Side-chain substitutions in a nanobody modelled against a DUF3630 domain-containing protein

The starting design was a 119-residue nanobody (VHH) directed at a DUF3630 domain-containing protein from Alteromonadaceae, or possibly one domain of that protein. Every structure and effect reported here rests on computed models of the interface, not on measurement.

Target sequence: MQQLTAEALKQQASRQDELILLAFPLPDTPARANQFANRLGVVLDAVPQPPEWGADRMQVIYSAGELRFLLCIEWLCDAMWLEPAGGAASNTDTLWQHISSK

Starting nanobody sequence: QVQLVESGGGLVQAGGSLRLSCGASGTDISKNAMGWYRQASGKQRELVASINRKGGTNYADSVKGRFTISRDNAKNTVYLQMNSLKPEDTAVYYCKAVWLTRRRLISYWGQGTQVTVSS

Predicted structure:
């Protein structure tokens, strides 16, 4: 897998109403999914918690100061996105600004 | 209110065939990813076959070559054709629909249909 950069992330990210789509090919192994999640944390200066796995999905919670957000991967519908992880200080606008600043 | 209703299960001898149907209401399956899962007694639910919005399919290794997922958008129905059935295919089979909206991931499960394969 090509190493994720801030420029690639900004190019592939697009805002929706309450989430940010990531137009990357989905990782095809759990190891590659973990690698992507770790690299995303580096790019976004955000600390990941351990991934939570379901049958066809993975999610990872990140913290960057007061901002909290999720990386979500869902293999059945072939989707990858970021979403705010609760709290009044964490919304799609603040998440987008965080991404755009890198 | 989205509903998925499975049908076509039953008792069949090994080597036989069954065709499962999942009729959907409250959603347009042409906009969904659809999957068939199964759960044998005392085991975890596992993916059997999936079909994405663009018609791409995926299968568990244990069923490749024997099972075929398909959909009929006009009837709002997804199918699982099961051939060369084995006793190990005995399980409750569930239909699942999944799609990502502009706000969140939405998924629904059917109630299941029993498939029993006797030797």
């Amino acid at each position: 897998m090509q190493q994720l950069t801030a420029e690639a992330l900004k190019q592939q990210a697009s805002r929706q109403d309450e989430l940010i789509l990531l137009a990357f090919p989905l990782p095809d192994t759990p190891a590659r999914a973990n690698q992507f999640a770790n690299r995303l944390g580096v790019v976004l200066d955000a600390v990941p918690q351990p991934p939570e796995w379901g049958a066809d999905r993975m999610q990872v919670i990140y913290s960057a100061g007061e901002l909290r957000f999720l990386l979500c991967i869902e293999w059945l519908c072939d989707a990858m996105w970021l979403e705010p992880a609760g709290g009044a200080a964490s919304n799609t606008d603040t998440l987008w600004q965080h991404i755009s600043s890198k | 209110q989205v509903q998925l209703v499975e049908s076509g299960g039953g008792l069949v001898q090994a080597g036989g065939s069954l065709r499962l149907s999942c009729g959907a209401s409250g959603t347009d399956i042409s906009k969904n990813a659809m999957g068939w899962y199964r759960q044998a007694s005392g085991k975890q639910r596992e993916l059997v076959a999936s079909i994405n919005r663009k018609g791409g399919t995926n299968y568990a290794d244990s069923v490749k070559g024997r099972f075929t997922i398909s959909r009929d958008n006009a009837k709002n129905t997804v199918y699982l054709q099961m051939n060369s059935l084995k006793p190990e295919d005995t399980a409750v089979y569930y239909c699942k629909a999944v799609w990502l909206t502009r706000r969140r991931l939405i998924s629904y499960w059917g109630q299941g249909t029993q498939v029993t394969v006797s030797s």

Residues are numbered sequentially along each chain, not by an antibody convention. The binder engaged the target mainly through CDR3. Its Arg102 and Arg103 formed salt bridges with Asp17, in a target loop spanning Gln16 to Leu19. Binder Leu100 rested against target Leu19 and Trp81, and Leu105 against the strand residues Glu74 and Trp81. Val98 of CDR3 and Ala33 of CDR1 both met the target's loop residues Leu76 and Cys77, while framework Tyr37 hydrogen-bonded to target Asp56. Each round made one substitution in the incumbent, the best design up to that point.

(1) The interaction made by the Trp99→Leu variant was predicted to be far weaker than that of the incumbent, the starting design. This CDR3 tryptophan had made no consistent contact with the target, yet with leucine the binder could not be placed reliably. The contacts did not explain the loss, although the large ring may have supported the loop's conformation. Trp99 was retained.

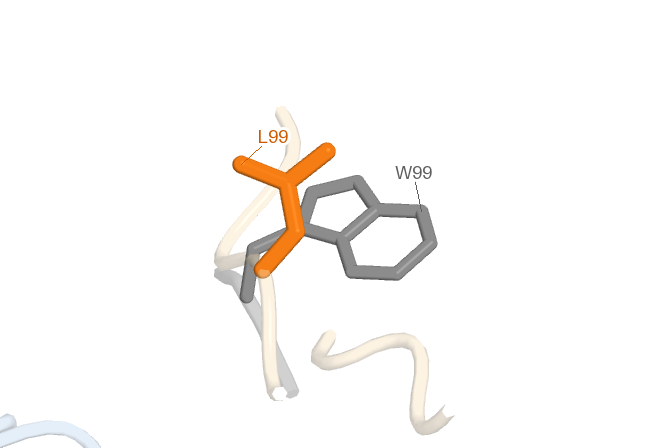
Trp99→Leu, with the old side chain in gray and the new in orange; target residues, blue in these close-ups, are too distant to be drawn here. In every panel, a dashed line is a polar contact in that particular model; a bond that most other predictions lack is treated as absent in the text.

(2) With Val98→Arg, the predicted affinity fell far below the incumbent's. Valine had lain against target Leu76 and Cys77, whereas the variant adopted no dependable pose. A long, charged side chain was probably hard to accommodate at this close, nonpolar contact, and the substitution was discarded.

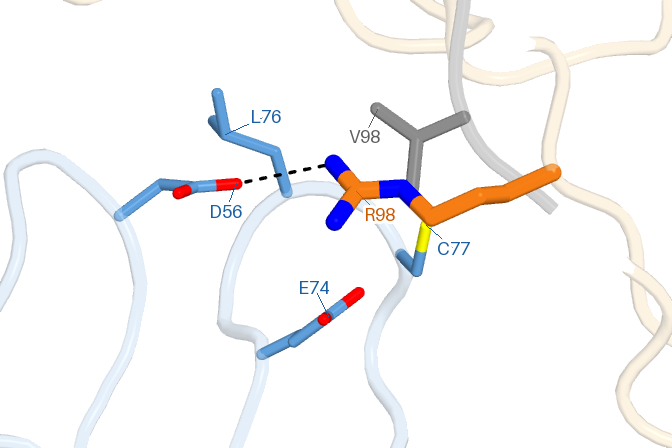
Val98→Arg with target Asp56, Glu74, Leu76 and Cys77.

(3) The model suggested that Leu105→Met greatly hindered recognition of the target. Leucine had contacted target Glu74 and Trp81, but methionine left the binder's position uncertain. Both side chains are hydrophobic, so the flexible, unbranched methionine perhaps matched this surface less well in shape. Leucine stayed.

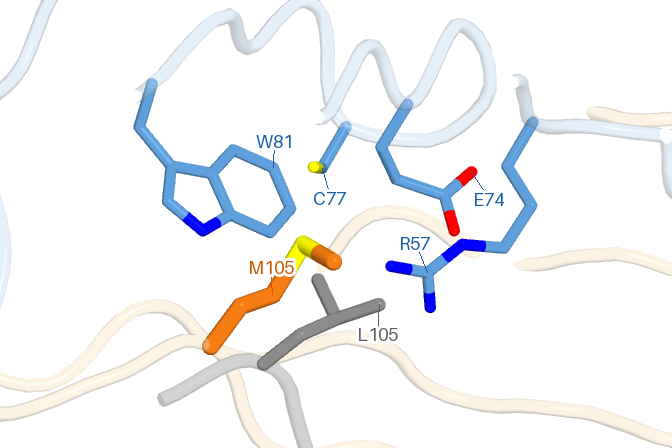
Leu105→Met with target Arg57, Glu74, Cys77 and Trp81.

(4) After Arg103→Leu, the binder was expected to bind much more loosely, and the variant was set aside. Arginine had lain along target Asp17 and Glu18, forming a salt bridge with the former. Leucine offered no charge to this acidic pair, which plausibly explained why no convincing complex emerged.

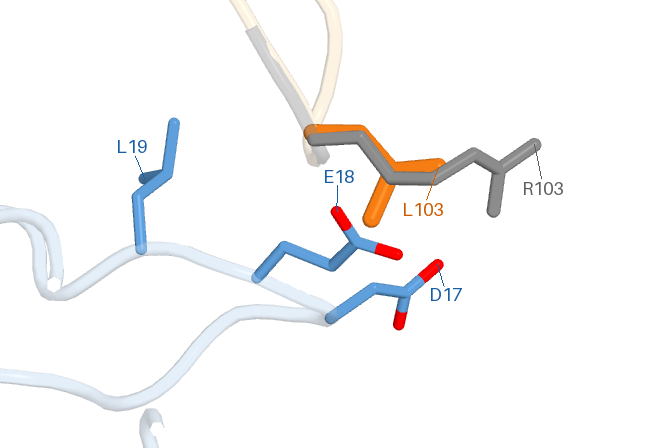
Arg103→Leu, laid onto the incumbent's pose, with target Asp17, Glu18 and Leu19.

(5) Introducing Leu100→Phe sharply lowered the predicted affinity. Leucine had made a hydrophobic contact with target Leu19 and Trp81, and the variant could not be docked with confidence. Since phenylalanine is also hydrophobic, its larger, rigid ring was the likelier difficulty. The incumbent stood.

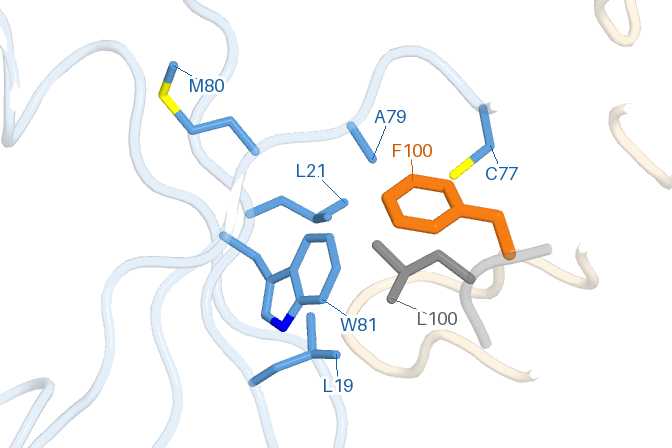
Leu100→Phe, laid onto the incumbent's pose, with target Leu19, Leu21, Cys77, Ala79, Met80 and Trp81.

(6) Arg103→Phe took modelled binding far below that of the incumbent and was not kept. As with leucine, the arrangement of the two chains became uncertain. An aromatic ring apparently could not stand in for the positive group that had paired with target Asp17.

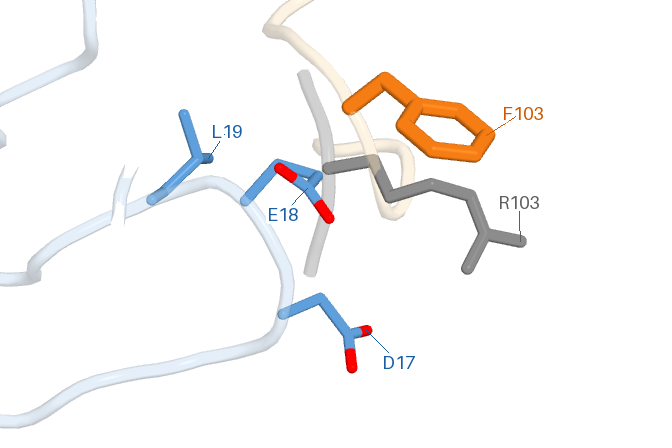
Arg103→Phe with target Asp17, Glu18 and Leu19.

(7) The Ser50→Leu variant lost a great deal of predicted binding strength against the incumbent. This CDR2 serine had only grazed target Leu76. Leucine might in principle have extended that into a hydrophobic contact, but no reliable pose resulted, which suggested little spare room. Serine was retained.

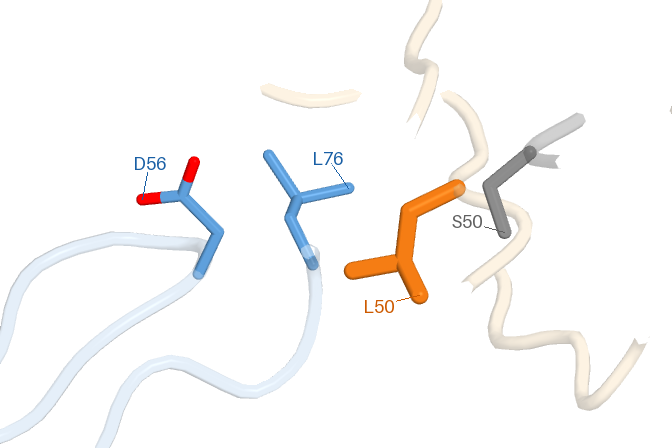
Ser50→Leu with target Asp56 and Leu76.

(8) For Val98→Asn, the computed affinity was greatly lowered, and the incumbent remained. Valine's contact with target Leu76 and Cys77 gave way to an ill-defined complex. Asparagine reaches somewhat farther than valine, and its amide may have lacked both space and hydrogen-bonding partners there.

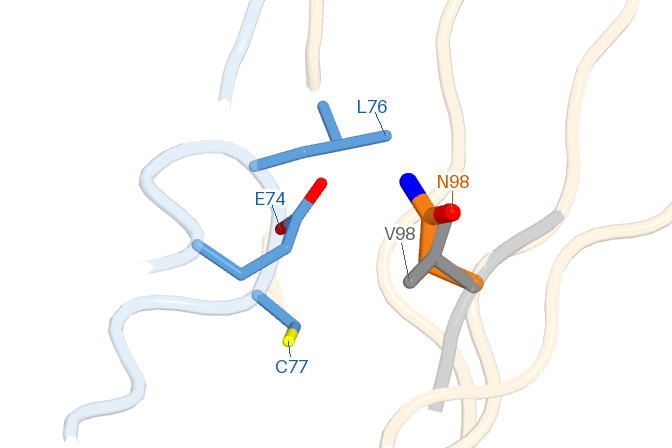
Val98→Asn, laid onto the incumbent's pose, with target Glu74, Leu76 and Cys77.

(9) According to the model, Arg102→Tyr severely impaired recognition. Arginine had hydrogen-bonded to target Gln16 and formed a salt bridge with Asp17, while its backbone bonded to the backbone of Asp17 and Glu18. Tyrosine could in principle keep the backbone bonds, yet the variant found no settled position, implying that the arginine side chain helped to secure this pairing. Arg102 stayed.

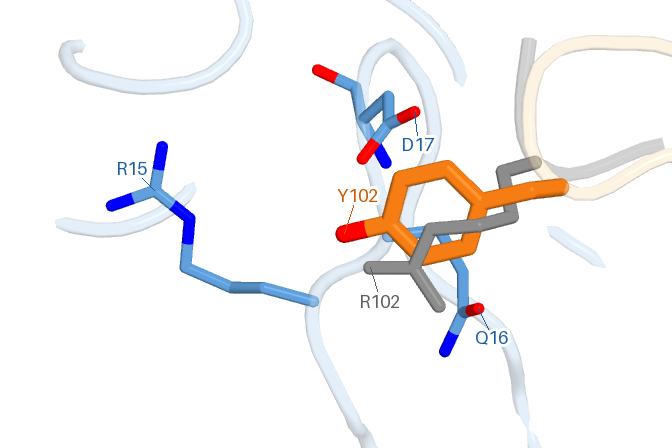
Arg102→Tyr, laid onto the incumbent's pose, with target Arg15, Gln16 and Asp17.

(10) Following Ser50→Asp, the binder was predicted to bind far less tightly. Serine's slight contact with target Leu76 was replaced by no trustworthy interface. A carboxylate suits a leucine neighbour poorly, but nonpolar leucine had also fared badly at position 50, so added size was the more economical explanation. The substitution was dropped.

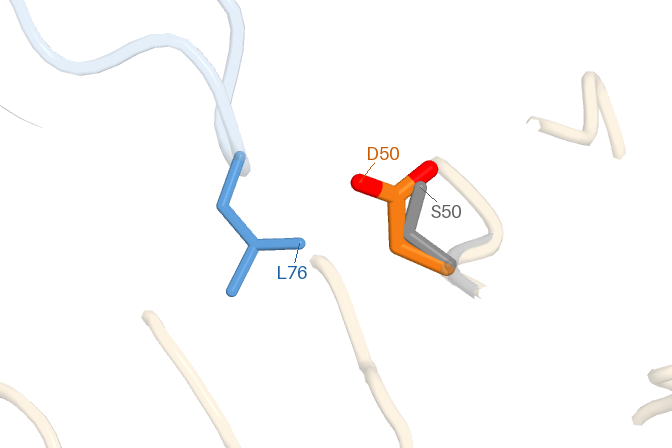
Ser50→Asp, laid onto the incumbent's pose, with target Leu76.

(11) Introducing Leu105→Ile reduced the expected affinity by a wide margin, and leucine was again kept. The variant had no well-defined pose. Isoleucine has leucine's volume but branches closer to the backbone, so the contact with target Glu74 and Trp81 seemed to depend on more than hydrophobic bulk.

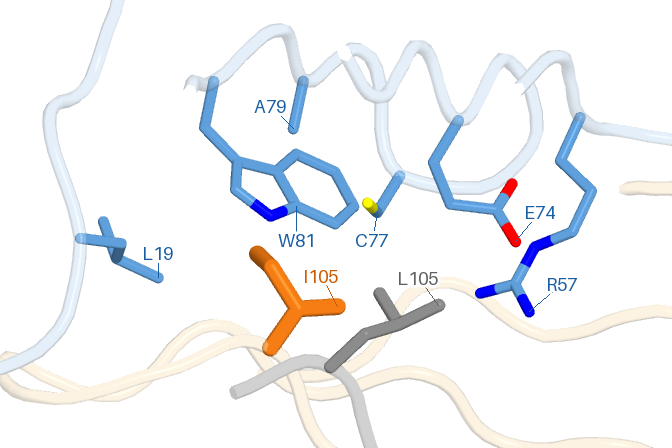
Leu105→Ile with target Leu19, Arg57, Glu74, Cys77, Ala79 and Trp81.

(12) With Val98→Ile, predicted binding was far down on the incumbent, which stood. Isoleucine preserved valine's nonpolar, branched character and added a single carbon, yet the binder could no longer be positioned with confidence. This pointed to crowding against target Leu76 and Cys77.

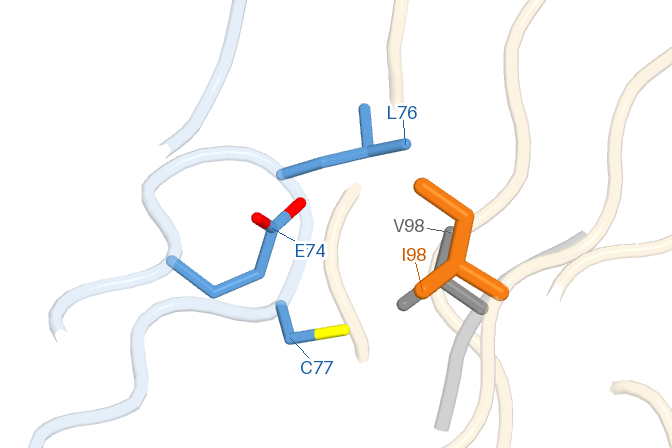
Val98→Ile with target Glu74, Leu76 and Cys77.

(13) The interaction made by the Leu105→Tyr variant was predicted to lose strength against the incumbent, though less than with methionine or isoleucine. Tyrosine kept the contacts with target Glu74 and Trp81, reached Arg57, and added a hydrogen bond to Glu74. These additions may have partly offset a poorer fit, but the contacts alone did not explain the decline. Leu105 remained.

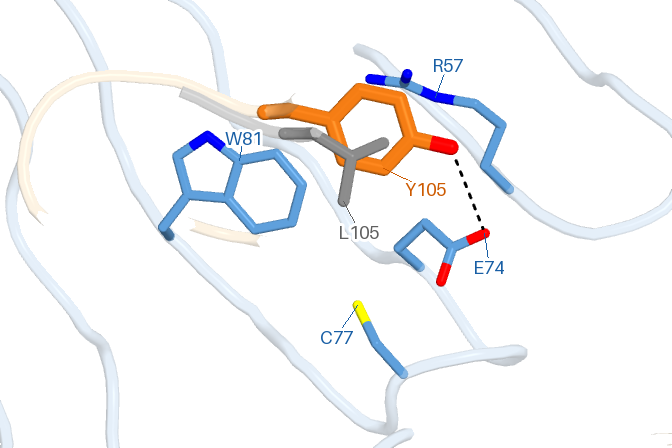
Leu105→Tyr with target Arg57, Glu74, Cys77 and Trp81.

(14) In the case of Arg103→Trp, the modelled affinity was much lower than the incumbent's, and no credible pose was obtained. Like leucine and phenylalanine, tryptophan removed the positive charge facing target Asp17 and Glu18. That shared loss was the probable cause, and arginine was retained.

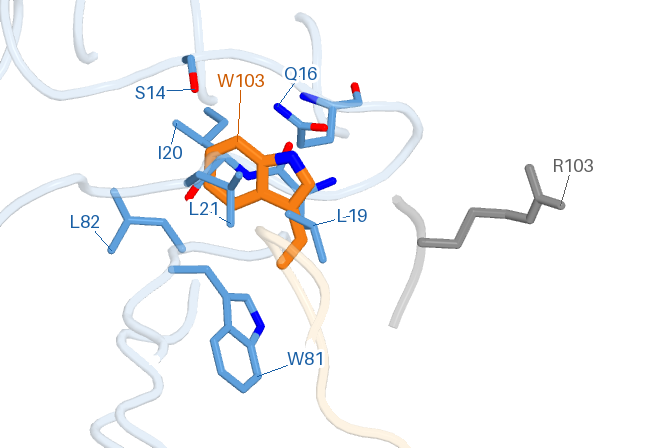
Arg103→Trp, laid onto the incumbent's pose, with target Ser14, Gln16, Leu19, Ile20, Leu21, Trp81 and Leu82.

(15) The model suggested that Val98→Ala enhanced recognition of the target, and this variant became the incumbent. Where valine had pressed against target Leu76 and Cys77, alanine only brushed them and Glu74, while the binder's Lys96 gained a contact with Leu76. Taken with the results for arginine, asparagine and isoleucine, this suggested that a smaller side chain let the surrounding residues settle more favorably.

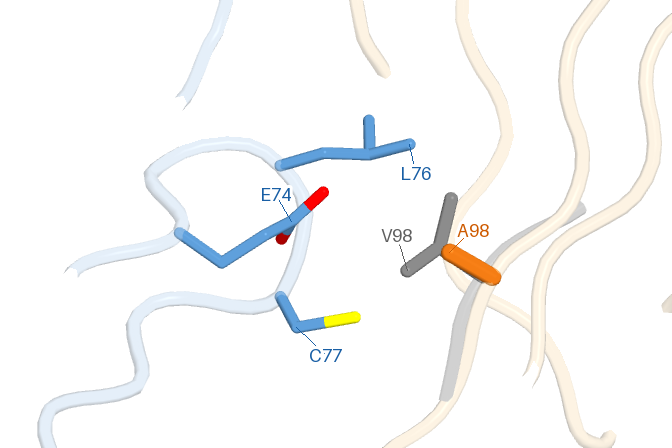
Val98→Ala with target Glu74, Leu76 and Cys77.

(16) After Asn32→Tyr, the binder was predicted to bind more tightly than the Ala98 incumbent, and the substitution was carried forward. Neither asparagine nor tyrosine at this CDR1 position touched the target consistently. However, binder Ala98 now sat firmly against target Cys77, and Leu100 reached target Ala79. The benefit thus appeared indirect, perhaps arising from tyrosine supporting the neighbouring CDR3.

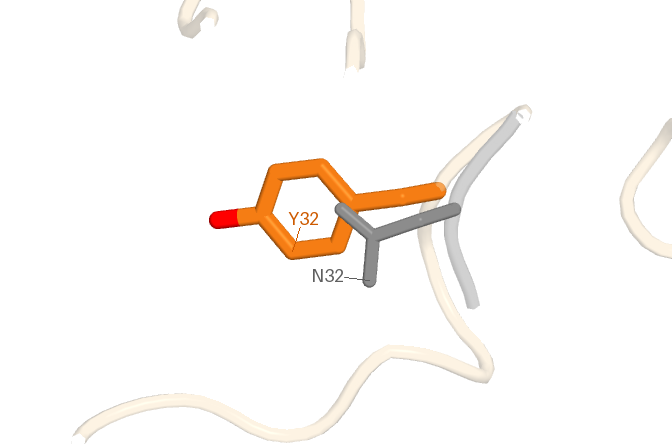
Asn32→Tyr, with no target residue near enough to be drawn.

(17) Introducing Ala33→Val into the incumbent, now bearing Tyr32 and Ala98, greatly lowered its predicted affinity. Alanine had contacted target Leu76 and Cys77, but valine kept only Leu76. The contacts of binder Ala98 with Cys77 and of Leu100 with Ala79 were also lost, as though the extra methyl groups held the binder away from the target. Alanine was kept.

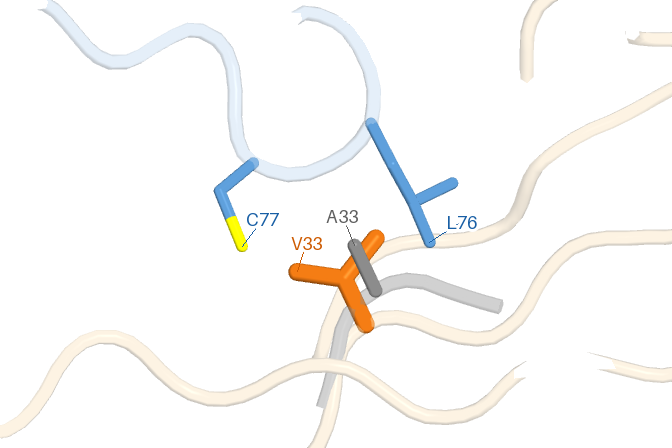
Ala33→Val with target Leu76 and Cys77.

(18) Ala33→Leu left computed binding far below the incumbent's and was discarded. Alanine's fit against target Leu76 and Cys77 was lost along with any reliable pose. Leucine is larger still than valine, so the result was consistent with a site that had room for little more than a methyl group.

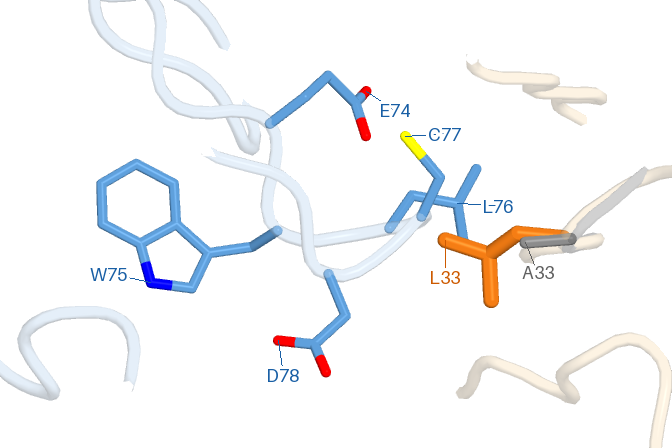
Ala33→Leu, laid onto the incumbent's pose, with target Glu74, Trp75, Leu76, Cys77 and Asp78.

The best design overall was that of round 16, carrying Val98→Ala and Asn32→Tyr. It was predicted to bind far better than the starting design, through a confidently modelled interface.

Final nanobody sequence: QVQLVESGGGLVQAGGSLRLSCGASGTDISKYAMGWYRQASGKQRELVASINRKGGTNYADSVKGRFTISRDNAKNTVYLQMNSLKPEDTAVYYCKAAWLTRRRLISYWGQGTQVTVSS

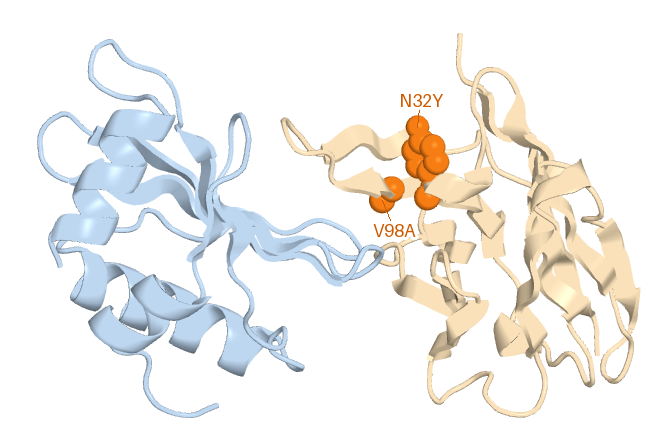
The final complex, with the target in pale blue, the binder in pale orange, and the side chains that differ from the start as orange spheres.

The predictions favored a binder that met the target's acidic residues with positive charge. Arg102 and Arg103 held the Gln16–Glu18 loop, with Arg103 bridging to both Asp17 and Glu18 in the final design, and every uncharged replacement tried at either position was strongly disfavored. Binder Lys96 formed a further salt bridge with target Glu74. In the framework, Tyr37 hydrogen-bonded to target Asp56 and, with Arg45, contacted Ala55, although positions 37, 45 and 96 were never varied.

Around target Trp81, the predictions favored leucine at binder positions 100 and 105, the first also meeting Leu19 and Ala79 and the second Glu74. Other hydrophobic or aromatic side chains tried there did worse, even one that added a hydrogen bond. Facing target Leu76 and Cys77, small residues were preferred: alanine at 33 and 98, and serine at 50. Trp99 and Tyr32 were favored despite making no steady contact with the target. On this computed evidence, the changes to avoid were adding bulk near Leu76 and Cys77, removing the arginines' charge, reshaping the two leucines, and treating a residue as dispensable because it lay outside the interface.